# Designing a minibinder against a DUF4259 domain-containing protein

The target is a DUF4259 domain-containing protein from Eubacteriales.

Target sequence: MGSWGVKALESDNGLDLIFLLRTEYLPNHKKLTLGGLIGFLKEEGFLGETVSEIDFLYDNTAIALAELYSEWQKTGKLNYDDEDSNVWSAITNFSASATARKDLLRRLRSIKNQVLDEDGEREIVELWKESNHWESWDKHLDSLIELLQQE

Starting binder sequence: DLERRLFNYYRRLRNGGDDRDKRRFKRFLFLYIREAIENGDVDAIERLARELGDEYYDRVRRFYELYRDEYPRRVRRRRRR

The two are predicted to dock like this:
């Protein structure tokens, strides 16, 4: 799993996402939209085109996007810069259209409801159930779903 | 395994692959370079440059240089948590 906390951003795949955005997206985007991030991440192969494309990386990315949006909603900042960069601190806005929120919400609900892939598995759910942290992770997922349901 | 998957999708792109093949190639390229740096495989970047041609050379080199600086910070971040 390569994780050190229940947040999707607290994982190797989460750090991959942070690095990808810092190097390939954020230098050219001071104002973020959730839809823009979803579109970029689909293009880079970090998200599936649709909710029906089930993959551990896609699930981790969807949860991580919700975490970034939640952090912005709570604090008005995203603090993932290193000492020699300021691309995250240069973000001045992070908005989400109803369409983008619905897209992300459908992806999170697919995970929460344990919708299975073609092999009868939902890898991210199975890995967290095997851990001693299932309940904390599940509650974290619920909190993100609740945030995205609010208008 | 990542190397084989990466070059399979590269060949598909050269042979009229679609946007899905392109996205999968990008995913495996990202993962391959990350893993090569983490494993100290200094020759992997030159192999990629020779095999992928000029169209991806700058992306591979740029990513290598950026991630080479990131990796020590990622290790420290894991230990602090």

All structures and binding effects described here come from computation, not measurement.

(1) Should R24M be adopted, the target is predicted to be held far more tightly. The binder's Arg24, in helix 2, has no steady contact with the target, and Met24 only grazes target Tyr58. Elsewhere in the binder, Arg27 gains a hydrogen bond to the backbone of target Gly45, while Arg34 stops resting against target Asp16. Removing a charge near Arg27 may help it settle, but these small changes do not explain so large a gain. This variant becomes the working design.

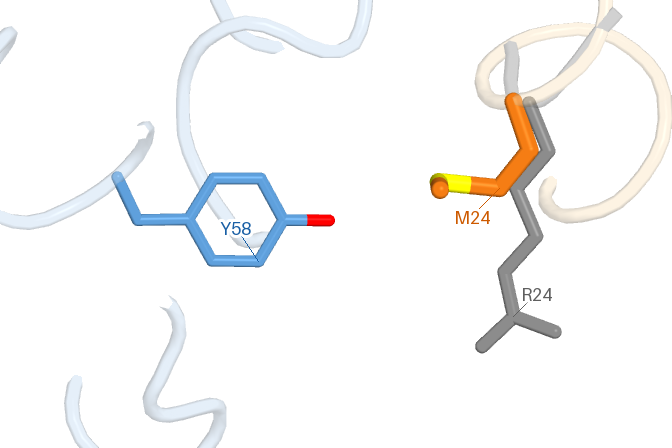
R24M near target Tyr58, with the old side chain in gray, the new one in orange and target residues in blue. Here and below, any dashes link polar atoms that lie close in one sampled model; the text goes by what most predictions agree on, which may be fewer bonds.

(2) Variant L66A is predicted to preserve affinity. Leu66, in binder helix 4, lies against target Phe19 and Thr23. The smaller alanine reaches only Phe19, and binder Arg34 regains its close contact with target Asp16. A large side chain seems unnecessary at position 66, but the working design keeps its leucine.

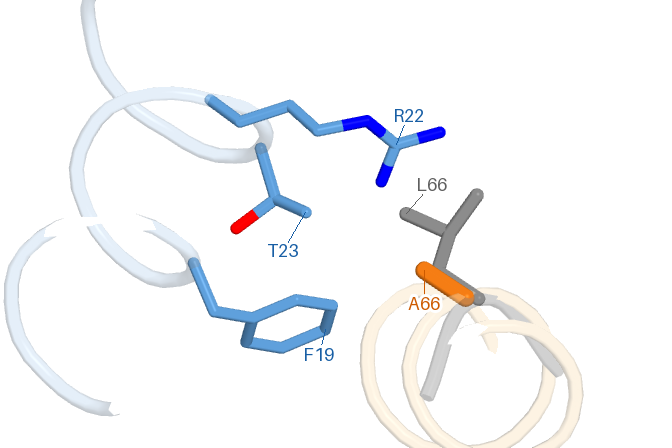
L66A beside target Phe19, Arg22 and Thr23.

(3) The combination K26H+R73K+R81S leaves modelled affinity about where it was. In helix 2, His26 still leans on target Glu44 but trades the lysine's salt bridge for a hydrogen bond to the backbone of Glu43. In helix 4, Lys73 keeps the arginine's salt bridges to target Asp82 and Asp84, as suits another positive side chain. At the binder's tail, Ser81 meets target Trp4, where Arg81 only brushed Ser3, and binder Arg77 leaves target Leu15. Small gains and losses may cancel, and none of the edits is kept.

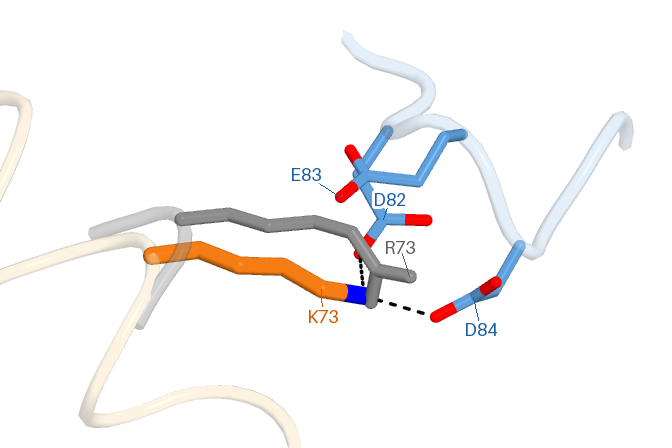
R73K beside target Asp82, Glu83 and Asp84.

(4) Once E70Q is introduced, the predicted interaction persists essentially unaltered. Glu70, in binder helix 4, touches target Phe19 and pairs with Arg22, but also sits near the like charge of Asp82. Neutral glutamine keeps the Phe19 contact and gives up both the attraction and the repulsion, which plausibly offset each other. The edit is not carried forward.

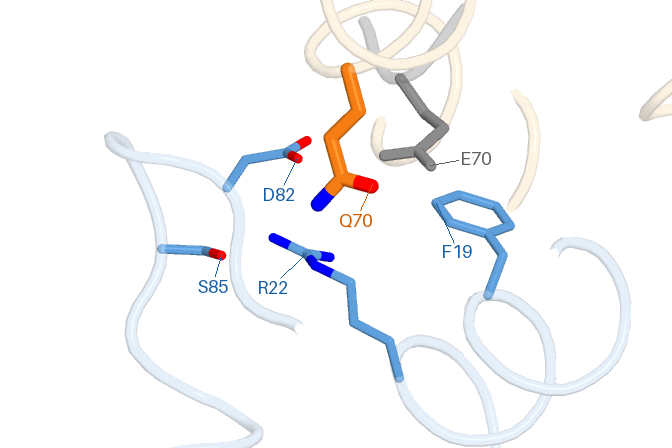
E70Q among target Phe19, Arg22, Asp82 and Ser85.

(5) For L31F, the prediction is tighter binding. Leu31, in binder helix 2, hardly reaches target Asp16, whereas Phe31 nestles against target Phe46 and Leu57. The larger ring probably covers hydrophobic surface that leucine leaves unused. Binder Arg59 also gains a salt bridge to target Glu24, and binder Arg34 closes on Asp16 again. The working design is now R24M+L31F.

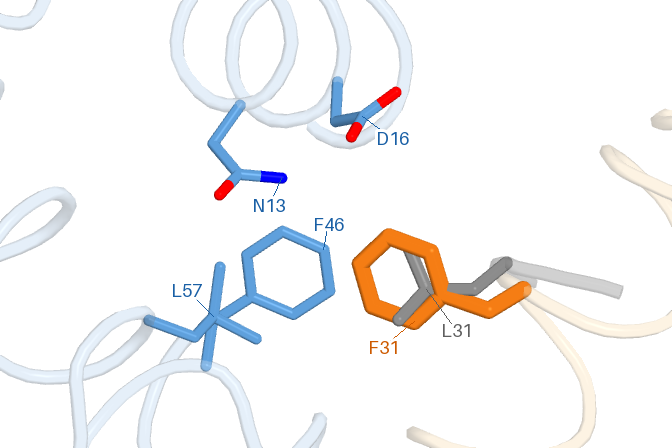
L31F among target Asn13, Asp16, Phe46 and Leu57.

(6) Should D69R be adopted, the target is expected to be held about equally tightly. Asp69, in binder helix 4, has no lasting target contact, and Arg69 only skims target Asp84. Binder Glu70 pairs with target Arg22 in this model. The charge reversal suits an acidic neighborhood in principle, but the position seems too peripheral to matter. The working design stays as it is.

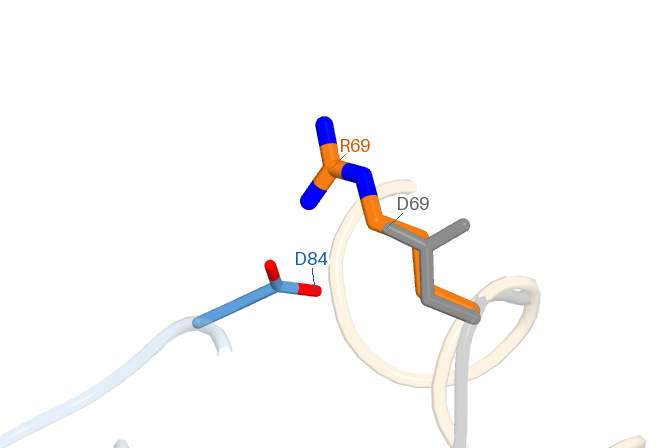
D69R near target Asp84.

(7) Variant R27I+Y67V+R77Y is predicted to lower affinity sharply, and the binder adopts a different pose. In helix 2, Arg27 loses its hydrogen bond to target Gly45, its salt bridge to Asp55 and its contact with Leu57, and Ile27 lies against Asn13 and Phe56 instead. In helix 4, Tyr67 and Arg77 cover target Phe19 and Leu15, but their replacements only graze Trp4 and Asp81, respectively. With both helices changed at once, no single edit can be blamed. The variant is dropped.

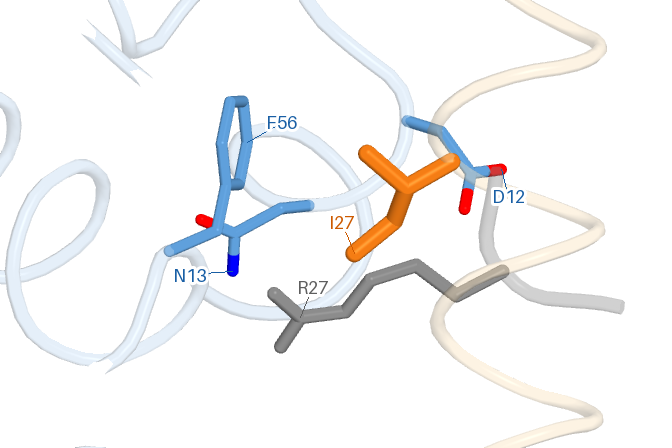
R27I with target Asp12, Asn13 and Phe56, the old binder laid onto the new pose.

(8) The F31Y edit compromises predicted affinity. The binder's new hydroxyl makes a hydrogen bond to target Asp16, and the ring still meets Phe46, but it leaves Leu57. The salt bridge from binder Arg59 to target Glu24 also goes. A hydrogen bond apparently does not repay the cost of placing a polar group here and losing hydrophobic contact. Phe31 stays.

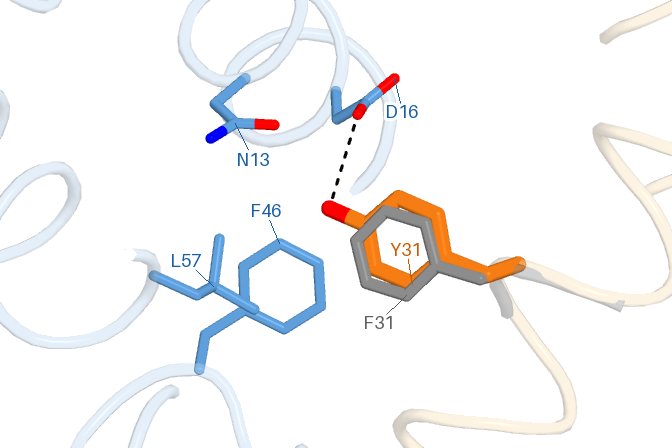
F31Y among target Asn13, Asp16, Phe46 and Leu57.

(9) Once R23Q+L66G+R81Q is introduced, the modelled interaction strengthens. In helix 2, Gln23 keeps the arginine's contacts with target Lys42 and Glu43 and replaces its salt bridge to Glu49 with a hydrogen bond. Gly66 withdraws from target Thr23 and scarcely touches Phe19, while nearby binder Phe63 spreads onto target Leu20, Thr23 and Glu24. Gln81 sits more fully against target Trp4 than the arginine does. Glycine may make room for Phe63, although the alanine in variant 2 brings no gain and no edit here is isolated. All of them join the working design.

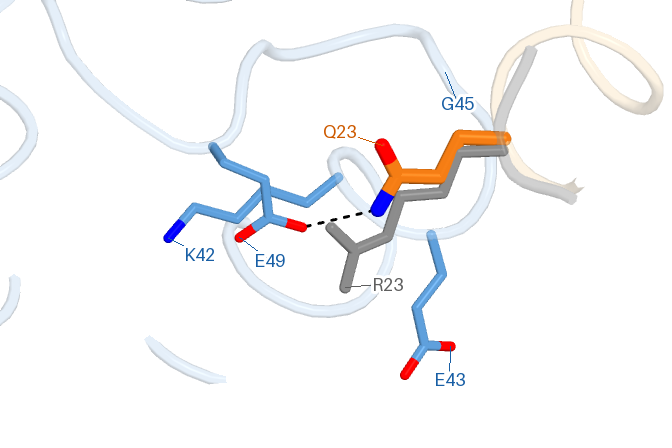
R23Q beside target Lys42, Glu43, Gly45 and Glu49.

(10) The prediction for F63K is weaker binding. Phe63, in binder helix 4, covers target Phe19, Leu20, Thr23 and Glu24, whereas Lys63 offers only a salt bridge to Glu24. Binder Arg59 and Arg62 lose their own bridges to that glutamate, and Arg59 also loses target Glu44. Binder Tyr67 picks up Thr23 and Glu24, evidently without making up the loss. Even on this acidic target, the site seems to need a ring more than another charge, and Phe63 is retained.

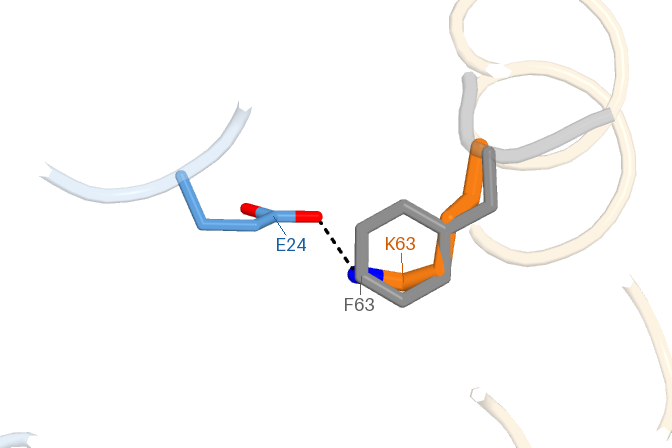
F63K with target Glu24, the old binder laid onto the new pose.

(11) Should Q81R be adopted, the predicted hold on the target will hardly change. The restored arginine at the binder's tail lies against target Trp4, as glutamine does, and adds a hydrogen bond to its backbone. This reversal suggests that the gain in variant 9 owes little to position 81. The working design keeps Gln81.

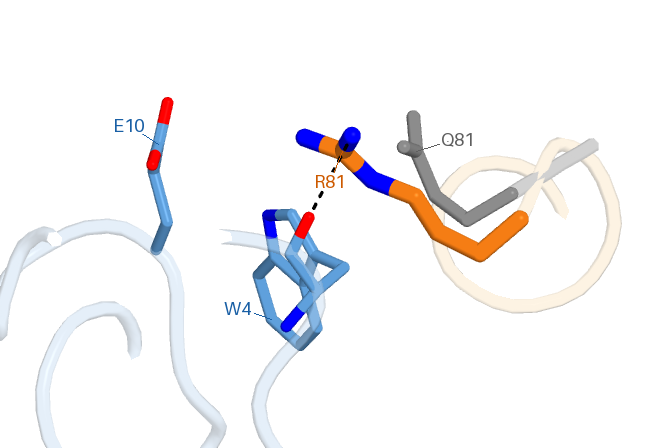
Q81R near target Trp4 and Glu10.

(12) Variant R27L is predicted to lower affinity. The binder's Leu27 keeps contact with target Gly45 and Leu57 and adds Phe46, but it can form neither the backbone hydrogen bond to Gly45 nor the salt bridge to Asp55. Binder Phe31 also loses target Asp16 and Phe46. Consistent with variant 7, a purely hydrophobic side chain seems unable to replace arginine's pairing of a long stem with a charged tip. Arg27 stays.

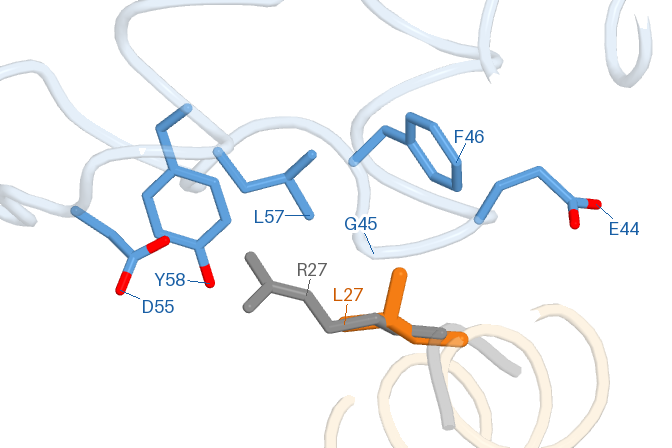
R27L among target Glu44, Gly45, Phe46, Asp55, Leu57 and Tyr58.

(13) The R62D edit reduces computed affinity. Arg62, in binder helix 4, forms a salt bridge with target Glu24, whereas the short, negative Asp62 finds no steady partner. Neighboring Phe63 also lifts away from target Leu20 and Thr23. The bridge may therefore help seat the ring as well as supply attraction. The edit is discarded.

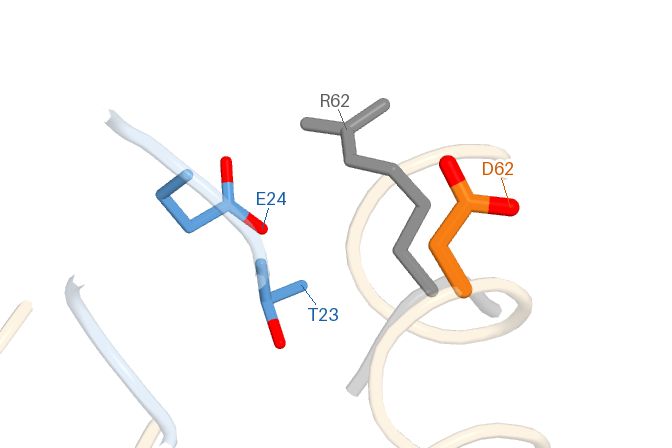
R62D beside target Thr23 and Glu24.

(14) Once F63Y+E70D+R77L is introduced, the modelled interaction stays much the same. In binder helix 4, Tyr63 preserves the phenylalanine's contacts and adds a hydrogen bond to target Glu44. The shorter Asp70 loses target Phe19 and Arg22, while Leu77 keeps Leu15 and adds Trp4. Binder Arg74 gains a hydrogen bond to the backbone of target Asp12, but binder Arg73 releases Asp82. The outcome fits a need for an aromatic ring at 63, though the edits may mask one another. None is kept.

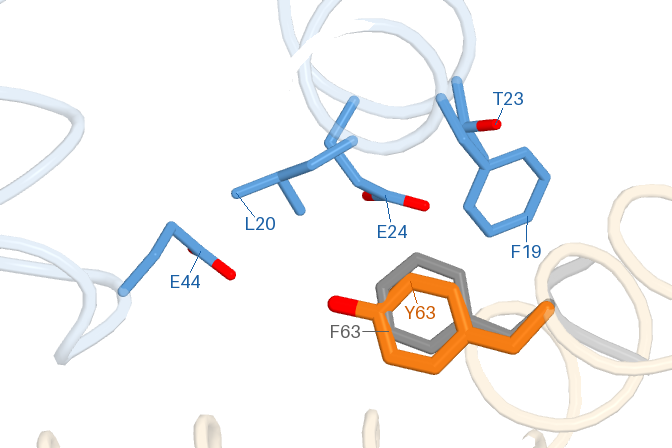
F63Y among target Phe19, Leu20, Thr23, Glu24 and Glu44.

(15) R74Y comes out with lower predicted affinity. Arg74, in binder helix 4, lies along target Leu15, donates a hydrogen bond to its backbone and pairs with Asp16. Tyr74 touches Leu15 and Ile18 but makes neither polar link, and binder Phe63 loses target Phe19. As at position 27, added hydrophobic contact seems a poor exchange for a well-anchored arginine. Arg74 stays.

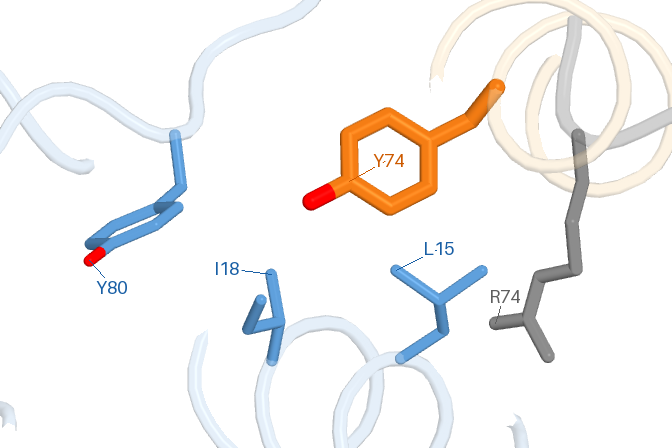
R74Y with target Leu15, Ile18 and Tyr80, the old binder laid onto the new pose.

(16) Should D69R+E70D+R77L be adopted, the target is expected to be held about as tightly as before. In binder helix 4, the previously idle position 69 now forms a salt bridge with target Asp84. Asp70 keeps the bridge to target Arg22 but leaves Phe19 and sits near the like charge of Asp82. Leu77 again adds target Trp4 to Leu15. Binder Arg74 gains a bridge to target Asp12, while binder Arg73 loses Asp82. Contacts along this edge seem to be exchanged without net benefit, and the working design is unchanged.

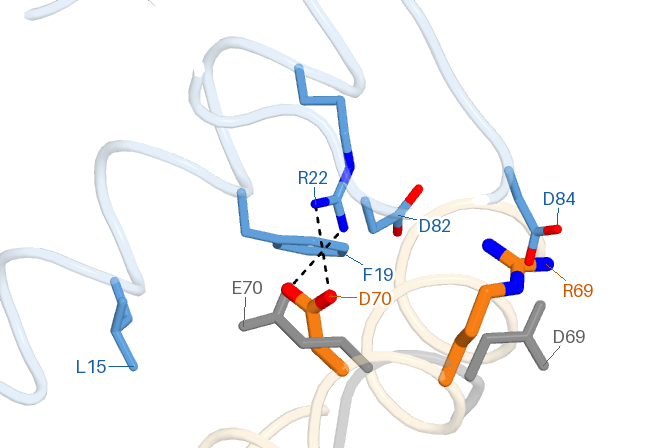
E70D and D69R near target Leu15, Phe19, Arg22, Asp82 and Asp84.

The best design overall is variant 9, which carries R23Q+R24M+L31F+L66G+R81Q. It is predicted to bind far better than the starting binder, and its interface is modelled with confidence.

Final binder sequence: DLERRLFNYYRRLRNGGDDRDKQMFKRFLFFYIREAIENGDVDAIERLARELGDEYYDRVRRFYEGYRDEYPRRVRRRRRQ

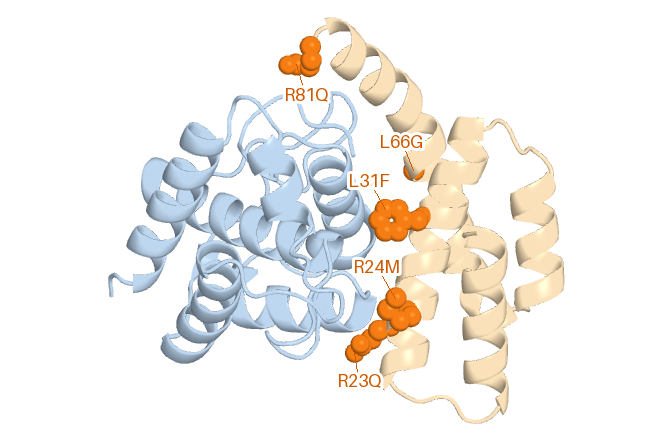
The final complex, with the target in pale blue, the binder in pale orange and the side chains that differ from the start as orange spheres.

For this target, the predictions favor an aromatic center ringed by well-placed positive charges. Binder Phe31 covers target Phe46 and Leu57, and binder Phe63 covers Phe19, Leu20 and Thr23. Binder Phe30, never edited, spans Phe19, Leu20 and Phe46. Phenylalanine does best of the residues tried at 31, while tyrosine appears tolerable at 63. Around these rings, the models favor arginine at 27 for target Gly45 and Asp55, at 62 for Glu24, and at 74 for Leu15 and Asp16.

Methionine is strongly preferred to arginine at binder position 24, for reasons the contacts leave unclear. Gln23 and Gly66 are favored only as part of a combination. Positions 69, 70 and 81 tolerate the changes tried, and extra salt bridges along that edge bring no clear predicted gain. The predictions argue against a hydroxyl at 31, lysine in place of the ring at 63, an acid at 62, and trading the arginines at 27 or 74 for hydrophobic contact alone.